A binder at this site on the DUF3227 domain-containing protein from unclassified Nitrososphaerota has to cover hydrophobic side chains on neighbouring helices while also satisfying the serines, charged groups and exposed backbone around them. The binder here is a 124-residue nanobody. All structures and binding outcomes below are computed, not measured.

Target sequence: MRLSKDVDASRDIIASLEKHGFNKVRKGLVSVAIEKALLDIGNGPYDKVVEELHKRYNCYLTDCYEHPEYLKQILEELFGSSHKVIIYAIQKTLKEFSGQEQIARFLQLISK

Starting nanobody: EVQLVESGGGVVQPGRSLRLSCAASGFSVSDDLMHWVRQAPGKGLEWIGNIFRNGLTYYNPSLKSLVTISRDDSTNTLYLQMNSLRAEDTAIYYCAKGVGFGPDPSLYRYLDYWGKGTLVTVSS

Backbone model:
Amino acid sequence: MRLSKDVDASRDIIASLEKHGFNKVRKGLVSVAIEKALLDIGNGPYDKVVEELHKRYNCYLTDCYEHPEYLKQILEELFGSSHKVIIYAIQKTLKEFSGQEQIARFLQLISK
Amino acid sequence: EVQLVESGGGVVQPGRSLRLSCAASGFSVSDDLMHWVRQAPGKGLEWIGNIFRNGLTYYNPSLKSLVTISRDDSTNTLYLQMNSLRAEDTAIYYCAKGVGFGPDPSLYRYLDYWGKGTLVTVSS
């Protein structure tokens, strides 16, 4: 019973570390995909989105993984209906990772 | 059904100002990202600037002091104000709708809808 408690606590710590590590990788993938999508349409779009994220939410591109609504709101406010071109570019970059539930969820939330 | 019709072009003397108009239909100019682009005789396309949905503007650095982009939501019209016109400003001026912008010519593929253009001739 004591060994079972110690194994459970160790398993909980390992699971937390694995989850945190995977989330960091996913934050990086999402950040790179957003950056690529914006820079492909110009330095102006990139600079403006980064500026609005900082000004409005005090955050960075990496934070869009956990807050896809921030990205979507800014893209809609700047680009209107044309923001969907940026969404498609992000989807295209992340398509090979969409087997991961968290990436698929991110893509779903920015596409709504 | 998206249509863009430029007007206001013509012959103008150097040093004068001119305002071009772009009448939009099939969408609201306040709902999207709108651009002005020009093409001088025998030259490639040159992106002038844009107005974002939220009203912020961004200009080609080489033209920033000479141009102003604005819009009137009530008439669904985009404007380009050009000041201190020079002979090198002679061009066909287009308005366009789309997401990409900047001095890189490859970015024009992101402009999905274009008007037919209006010719501005700066001549003494």
């Amino acid at each position: 019973m004591r060994l079972s408690k110690d194994v459970d606590a160790s398993r909980d710590i390992i699971a937390s570390l694995e989850k945190h590590g995977f989330n960091k990788v996913r934050k990086g993938l999402v950040s790179v995909a957003i950056e690529k999508a914006l820079l492909d349409i110009g330095n102006g779009p990139y600079d403006k989105v980064v500026e609005e994220l900082h000004k409005r939410y005090n955050c960075y591109l990496t934070d869009c993984y956990e807050h896809p609504e921030y990205l979507k709101q800014i893209l809609e406010e700047l680009f209107g209906s044309s923001h969907k071109v940026i969404i498609y570019a992000i989807q295209k970059t992340l398509k090979e990772f969409s087997g991961q539930e968290q990436i698929a969820r991110f893509l779903q939330l920015i596409s709504k | 059904e998206v249509q863009l019709v430029e007007s206001g072009g013509g012959v103008v003397q150097p040093g004068r100002s001119l305002r071009l108009s772009c009448a939009a239909s099939g969408f609201s100019v306040s709902d999207d990202l709108m651009h002005w682009v020009r093409q001088a005789p025998g030259k490639g396309l040159e992106w002038i600037g844009n107005i974002f949905r939220n009203g912020l503007t961004y200009y080609n650095p080489s033209l920033k002091s000479l141009v102003t982009i604005s819009r009137d939501d009530s008439t669904n019209t985009l404007y380009l104000q050009m000041n201190s016109l020079r002979a090198e400003d002679t061009a066909i001026y287009y308005c366009a709708k789309g997401v990409g912008f900047g001095p890189d010519p490859s970015l024009y593929r992101y402009l999905d809808y274009w008007g037919k253009g209006t010719l501005v001739t700066v001549s003494s």

Numbering is sequential along each chain and follows no antibody scheme. In the starting model, the nanobody's CDR1 meets target F79, S81 and S82, CDR2 lies along target E76 to G80 and reaches K48, and CDR3 gathers around target I41. Each mutant is made from, and compared with, the baseline, meaning the best design so far.

The first mutant carries F101Y in CDR3. Binder F101 rests against target G44 and P45 and shares a backbone hydrogen bond with I41. Relative to the baseline, the mutation is predicted to be neutral for binding, and it is not kept. Y101 retains those contacts and adds a hydrogen bond to the G44 backbone, while binder Y58 loses its contact with G44. The gain and the loss may cancel.

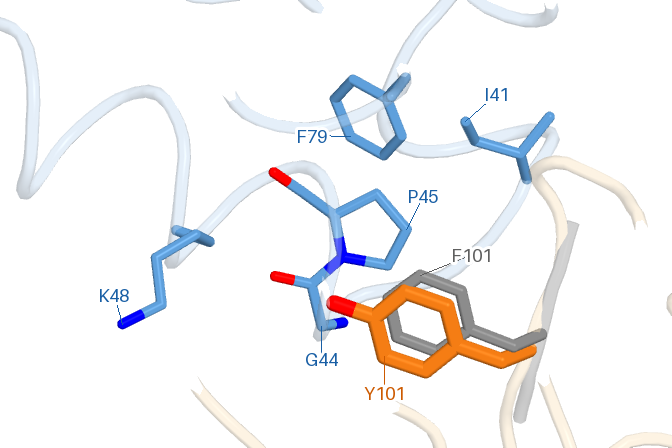
F101Y beside target I41, G44 and P45, with the old side chain in gray, the new one in orange and target residues in blue. Throughout, dashed lines are the polar contacts of just the one model drawn; the discussion ignores those that don't recur across predictions.

Next come L33Y, N54I, F101W and Y110I together. Binder L33 touches target F79, N54 shares a backbone hydrogen bond with target E77, and F101 and Y110 both meet target I41. Computed against the baseline, the outcome is negative for binding, and the set is dropped. The mutant cannot be placed reliably on the target. Larger rings at 33 and 101 may crowd the interface, but no single mutation can be blamed.

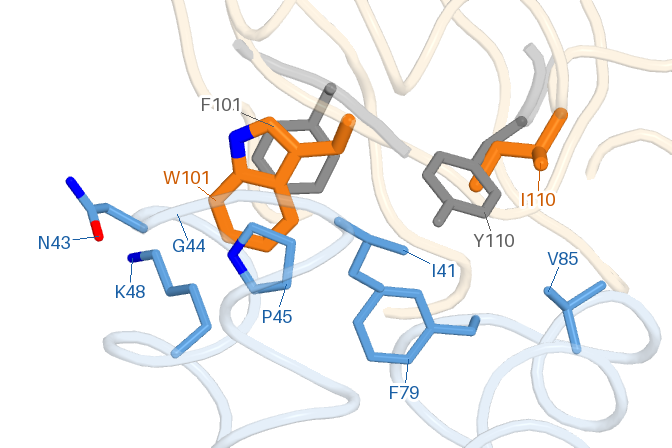
F101W and Y110I overlaid on the baseline pose, near target I41, P45 and F79.

Another mutant combines D31K, D32L, R53Y and F101L. Binder D31 and D32 hydrogen-bond to target S81, D32 also to S82, and R53 to the backbone of target E76 and L78, while F101 covers G44 and P45. The model suggests that these mutations leave affinity far lower than before, so the baseline stands. No dependable pose emerges. Removing several polar side chains from the hydrogen-bonded edge is one plausible cause.

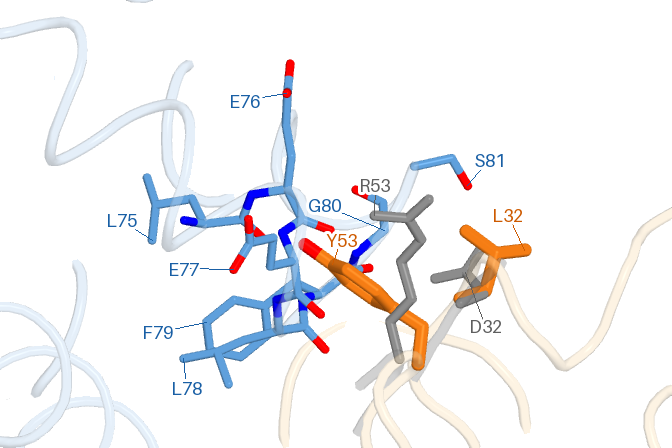
R53Y and D32L overlaid on the baseline pose, along target L75 to S81.

F101D puts a carboxylate in place of the binder ring that lies over target G44 and P45. Put simply, the nanobody is predicted to stick less tightly, and F101 stays. The new contacts are uncertain, but a short, charged side chain probably covers this nonpolar patch poorly and is costly to take out of water.

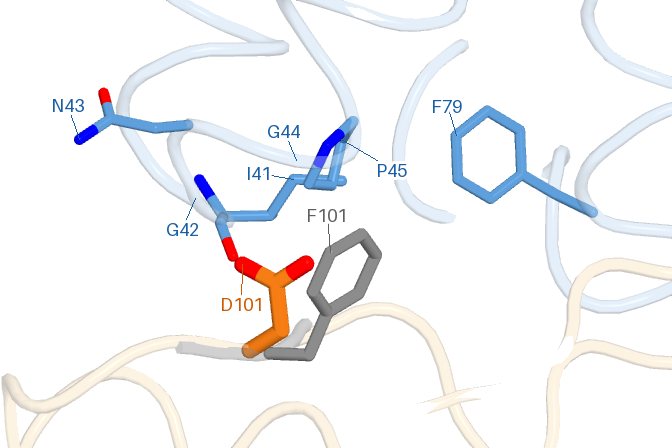
F101D beside target I41 to P45 and F79.

L33V shortens the CDR1 side chain that leans on target F79. Think of it as a predicted upgrade to binding, and this mutant becomes the baseline. V33 still touches F79. Elsewhere, binder D32 loses its hydrogen bonds to target S81 and the S82 backbone, and binder V99 loses target V85. These contacts do not explain the gain, though a compact valine may sit against the ring with less strain.

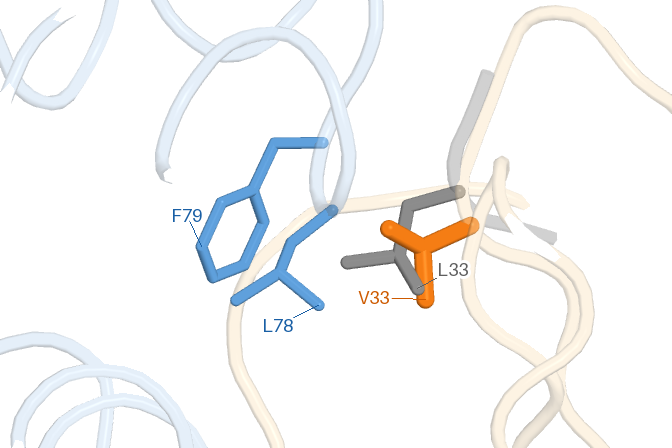
L33V beside target L78 and F79.

The next mutant carries N54S, L56I, V99P and P105A. Binder N54 bonds to the backbone of target E77, L56 grazes target K48, E52 and L78, V99 nestles among target I41, F79 and S82, and P105 has no lasting contact. Adding these mutations is expected to make binding much weaker, and none is kept. The nanobody docks differently, with S54 hydrogen-bonded to target D40, P99 against P45 and K48, and I56 and A105 making no steady contact. Proline may distort CDR3, although its effect is not isolated.

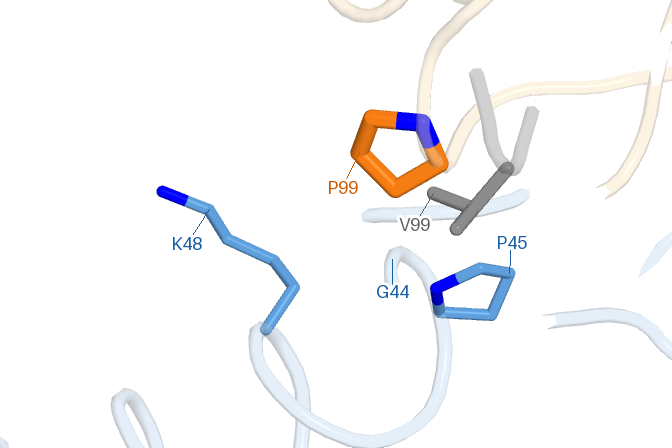
V99P near target G44, P45 and K48, with the old binder overlaid on the new pose.

F52Y adds a hydroxyl to the CDR2 ring that sits against target K48, L78 and F79. Relative to the baseline, it is predicted to be strongly detrimental to binding and is set aside. The model finds no convincing placement. With the surrounding loops as they stand, the hydroxyl may lack room or a hydrogen-bonding partner.

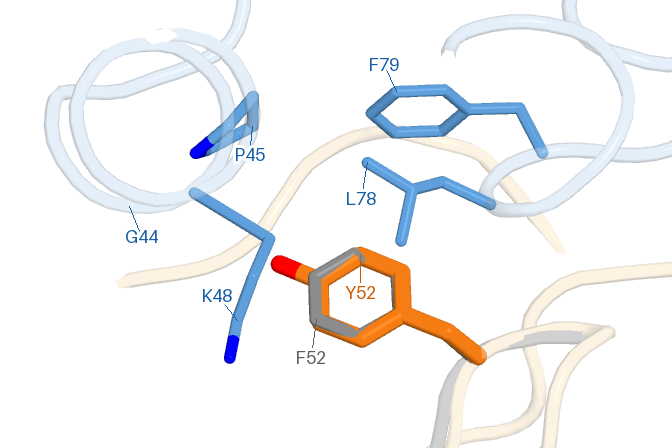
F52Y beside target K48, L78 and F79.

V99L lengthens the CDR3 side chain lodged among target I41, F79 and S82. The computed outcome is strongly negative for binding, and the baseline is unchanged. The nanobody adopts a different pose, in which L99 lies on target G44, P45 and K48. Leucine is just as suited to a hydrophobic surface, so the likelier difficulty is accommodating its shape in this version of the binder.

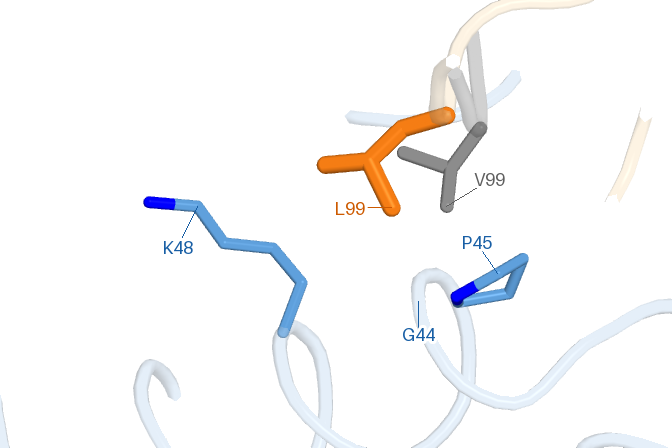
V99L near target G44, P45 and K48, with the old binder overlaid on the new pose.

F101D is now made in the V33 background, where binder F101 still covers target G44 and P45 and bonds to the I41 backbone. The model suggests that it leaves affinity much lower than before, and it is rejected. Again there is no reliable pose. A loss in both backgrounds supports the inference that this patch is a poor home for a carboxylate.

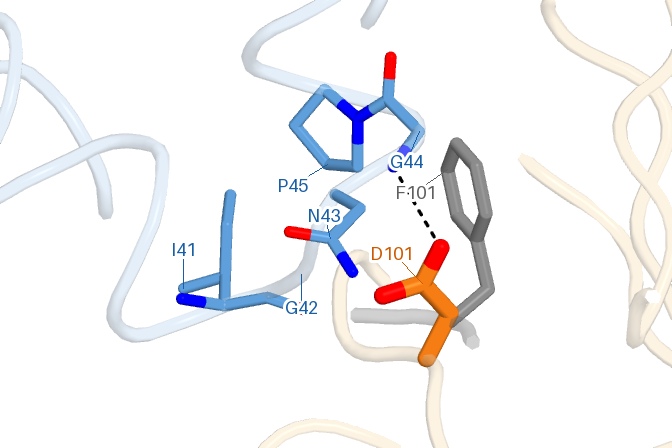
F101D beside target I41 to P45.

D31T replaces a CDR1 aspartate that now only brushes target F79, G80 and S81. Put simply, the modelled nanobody sticks about as well as before, and D31 remains. The pose is different, however, with T31 making a backbone hydrogen bond to target N43. The tie therefore says little about how threonine would fit at the original location.

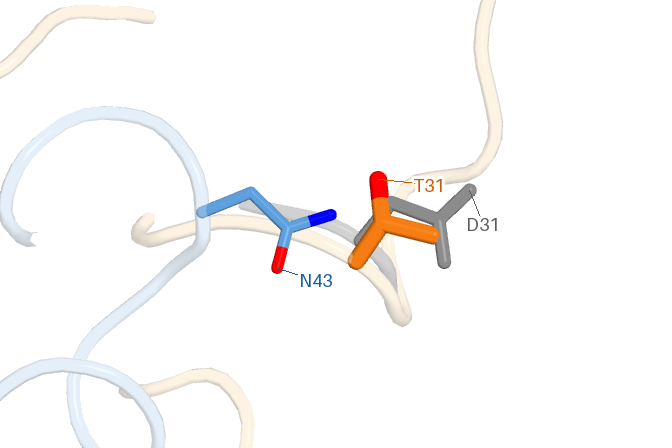
D31T near target N43, with the old binder overlaid on the new pose.

D31E, V33D, Y58N and V99L arrive together. Binder D31 skims target F79 to S81, V33 touches F79, Y58 touches G44, and V99 meets I41, F79 and S82. This set amounts to a large predicted downgrade to binding and is discarded. No trustworthy contacts can be read. A charge beside target F79 is a reasonable suspect, but V99L alone already fares badly on this baseline.

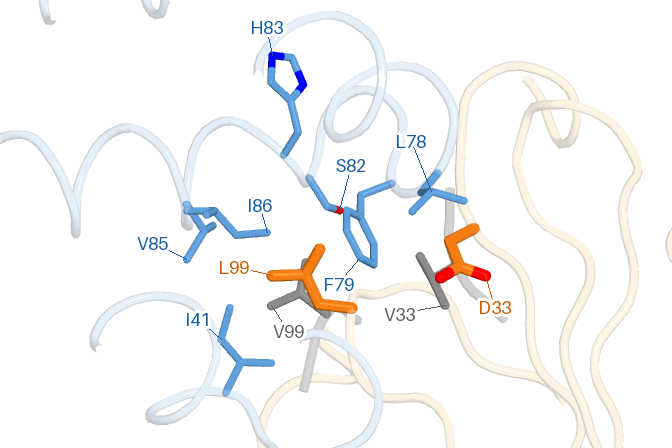
V99L and V33D beside target I41, L78, F79 and S82.

N54Y places a large ring in CDR2, where the asparagine lies against target E77 and bonds to it backbone to backbone. Adding it should, by the prediction, make binding weaker, so N54 stays. The pose shifts and Y54 settles on target K48 and L78, both of which binder F52 loses. Binder D32 also loses its bond to target S82, while F101 gains packing against target I41, S82 and I86. The new ring seems to compete with F52 for the same surface.

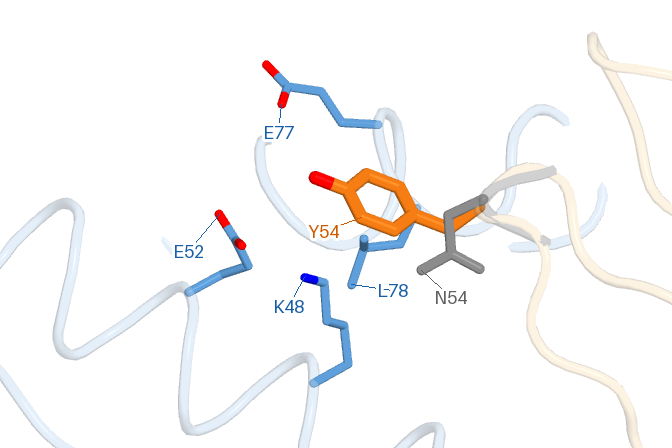
N54Y near target K48, E77 and L78, with the old binder overlaid on the new pose.

The following mutant has D31E, D32M, V33T and F52M. Binder D31 lightly touches target F79 to S81, D32 hydrogen-bonds to S82, V33 meets F79, and F52 spans K48, L78 and F79. Against the baseline, the combination is predicted to be very detrimental to binding and is not carried forward. Its placement is unresolved. Losing both the carboxylate at S82 and the ring beside F79 could account for this, though the effects cannot be separated.

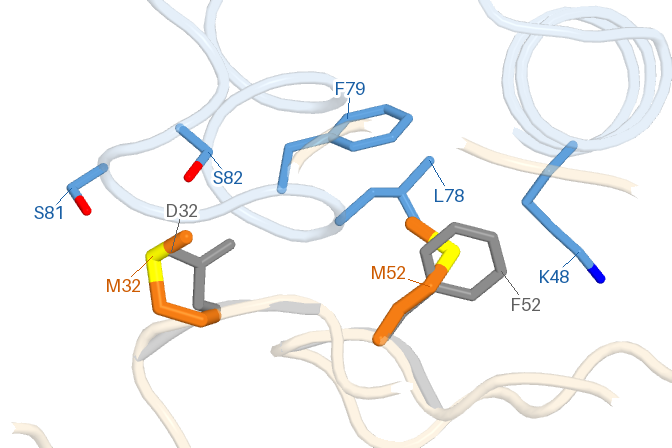
F52M and D32M overlaid on the baseline pose, near target K48, L78, F79 and S82.

V99I adds a carbon to the binder valine that contacts target I41, F79 and S82, while keeping the branch next to the backbone. The computed outcome is flat for binding, and the baseline keeps valine. I99 holds the same contacts and also reaches target V85 and I86. There appears to be room for it, but the wider reach brings no evident benefit.

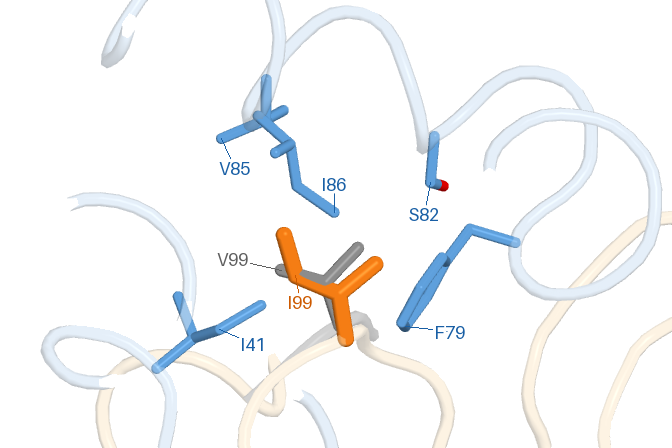
V99I among target I41, F79, S82, V85 and I86.

F101R swaps the binder ring over target G44 and P45 for a long, positively charged side chain. The model puts affinity far lower than before, and F101 is retained. No pose can be trusted. Taken with the aspartate and tyrosine mutants, this suggests that the patch prefers an aromatic ring to a charge of either sign.

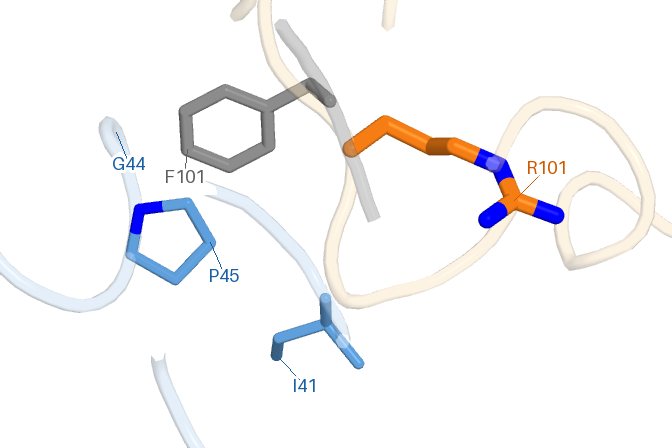
F101R overlaid on the baseline pose, near target I41, G44 and P45.

F52Y, R53A, L56A and V99L are then combined. Binder F52 spans target K48, L78 and F79, and R53 touches target G80 and shares a backbone hydrogen bond with L78. Binder L56 grazes target K48, E52 and L78, and V99 meets I41, F79 and S82. Put simply, the nanobody is predicted to stick far more tightly, and all four mutations enter the baseline.

Y52 keeps the partners of the old ring, A53 keeps the backbone bond, A56 just brushes target K48, and L99 adds target V85 and I86 to valine's contacts. Binder D31 gains a hydrogen bond to target S81, and F101 trades G44 for packing against I41 and F79. Binder L107 loses target G42, and Y110 loses I41. Since F52Y and V99L are each strongly unfavourable alone, their effects depend on context. The smaller side chains at 53 and 56 may let the nanobody settle so that both larger ones fit, but no mutant isolates the cause.

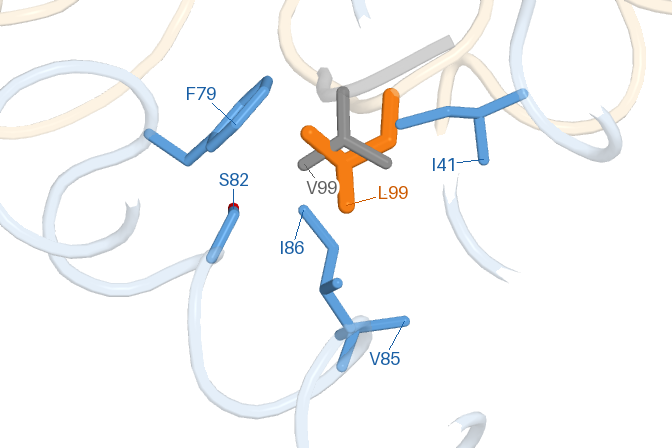
V99L among target I41, F79, S82, V85 and I86.

Y108L changes a CDR3 residue that has no persistent contact with the target. Think of it as an upgrade to modelled binding, and it is kept. L108 has no steady contact either, and binder L107 loses its contact with target I41. The contacts do not explain the improvement, which might come from a change in how CDR3 is held.

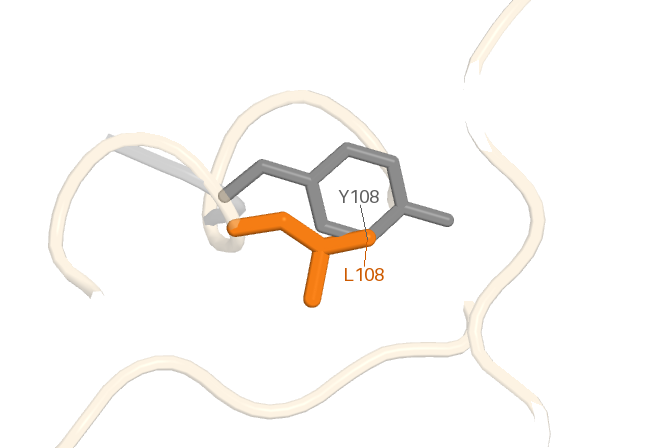
Y108L, with no target residue close enough to be drawn.

This last mutant is the best design overall. It carries L33V, F52Y, R53A, L56A, V99L and Y108L, has a confidently modelled interface, and is predicted to bind far better than the starting nanobody.

Final nanobody: EVQLVESGGGVVQPGRSLRLSCAASGFSVSDDVMHWVRQAPGKGLEWIGNIYANGATYYNPSLKSLVTISRDDSTNTLYLQMNSLRAEDTAIYYCAKGLGFGPDPSLLRYLDYWGKGTLVTVSS

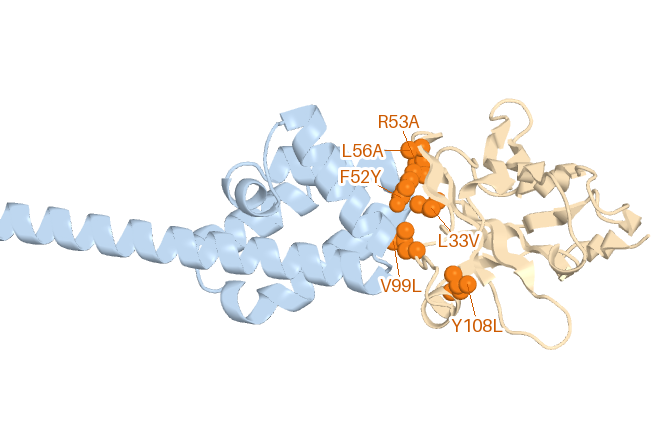
The whole final complex, with the target in pale blue, the binder in pale orange and the side chains that differ from the start as orange spheres.

The predictions favour a binder that surrounds target F79 and I41 with hydrophobic side chains. Binder position 33 does best with a compact valine against F79, and position 52 with an aromatic ring across K48, L78 and F79. Position 99 suits an aliphatic side chain among I41, F79, V85 and I86, and position 101 suits phenylalanine, or in the starting background tyrosine, over P45. Y52 and L99 are favoured only in the company of A53 and A56, so those four are best transferred together. Leucine is preferred to tyrosine at 108, for reasons the interface does not reveal.

Around this core, the favoured design keeps backbone hydrogen bonds from binder positions 31, 53, 54 and 101 to target S81, L78, E77 and I41 respectively, with binder D31 and D32 also bonding to target S81 and S82. The predictions argue against either charge at 101 and against tyrosine at 54. Less firmly, because the evidence comes from combined mutations, they also discourage polar residues at 33, proline at 99 and hydrophobic replacements for D32.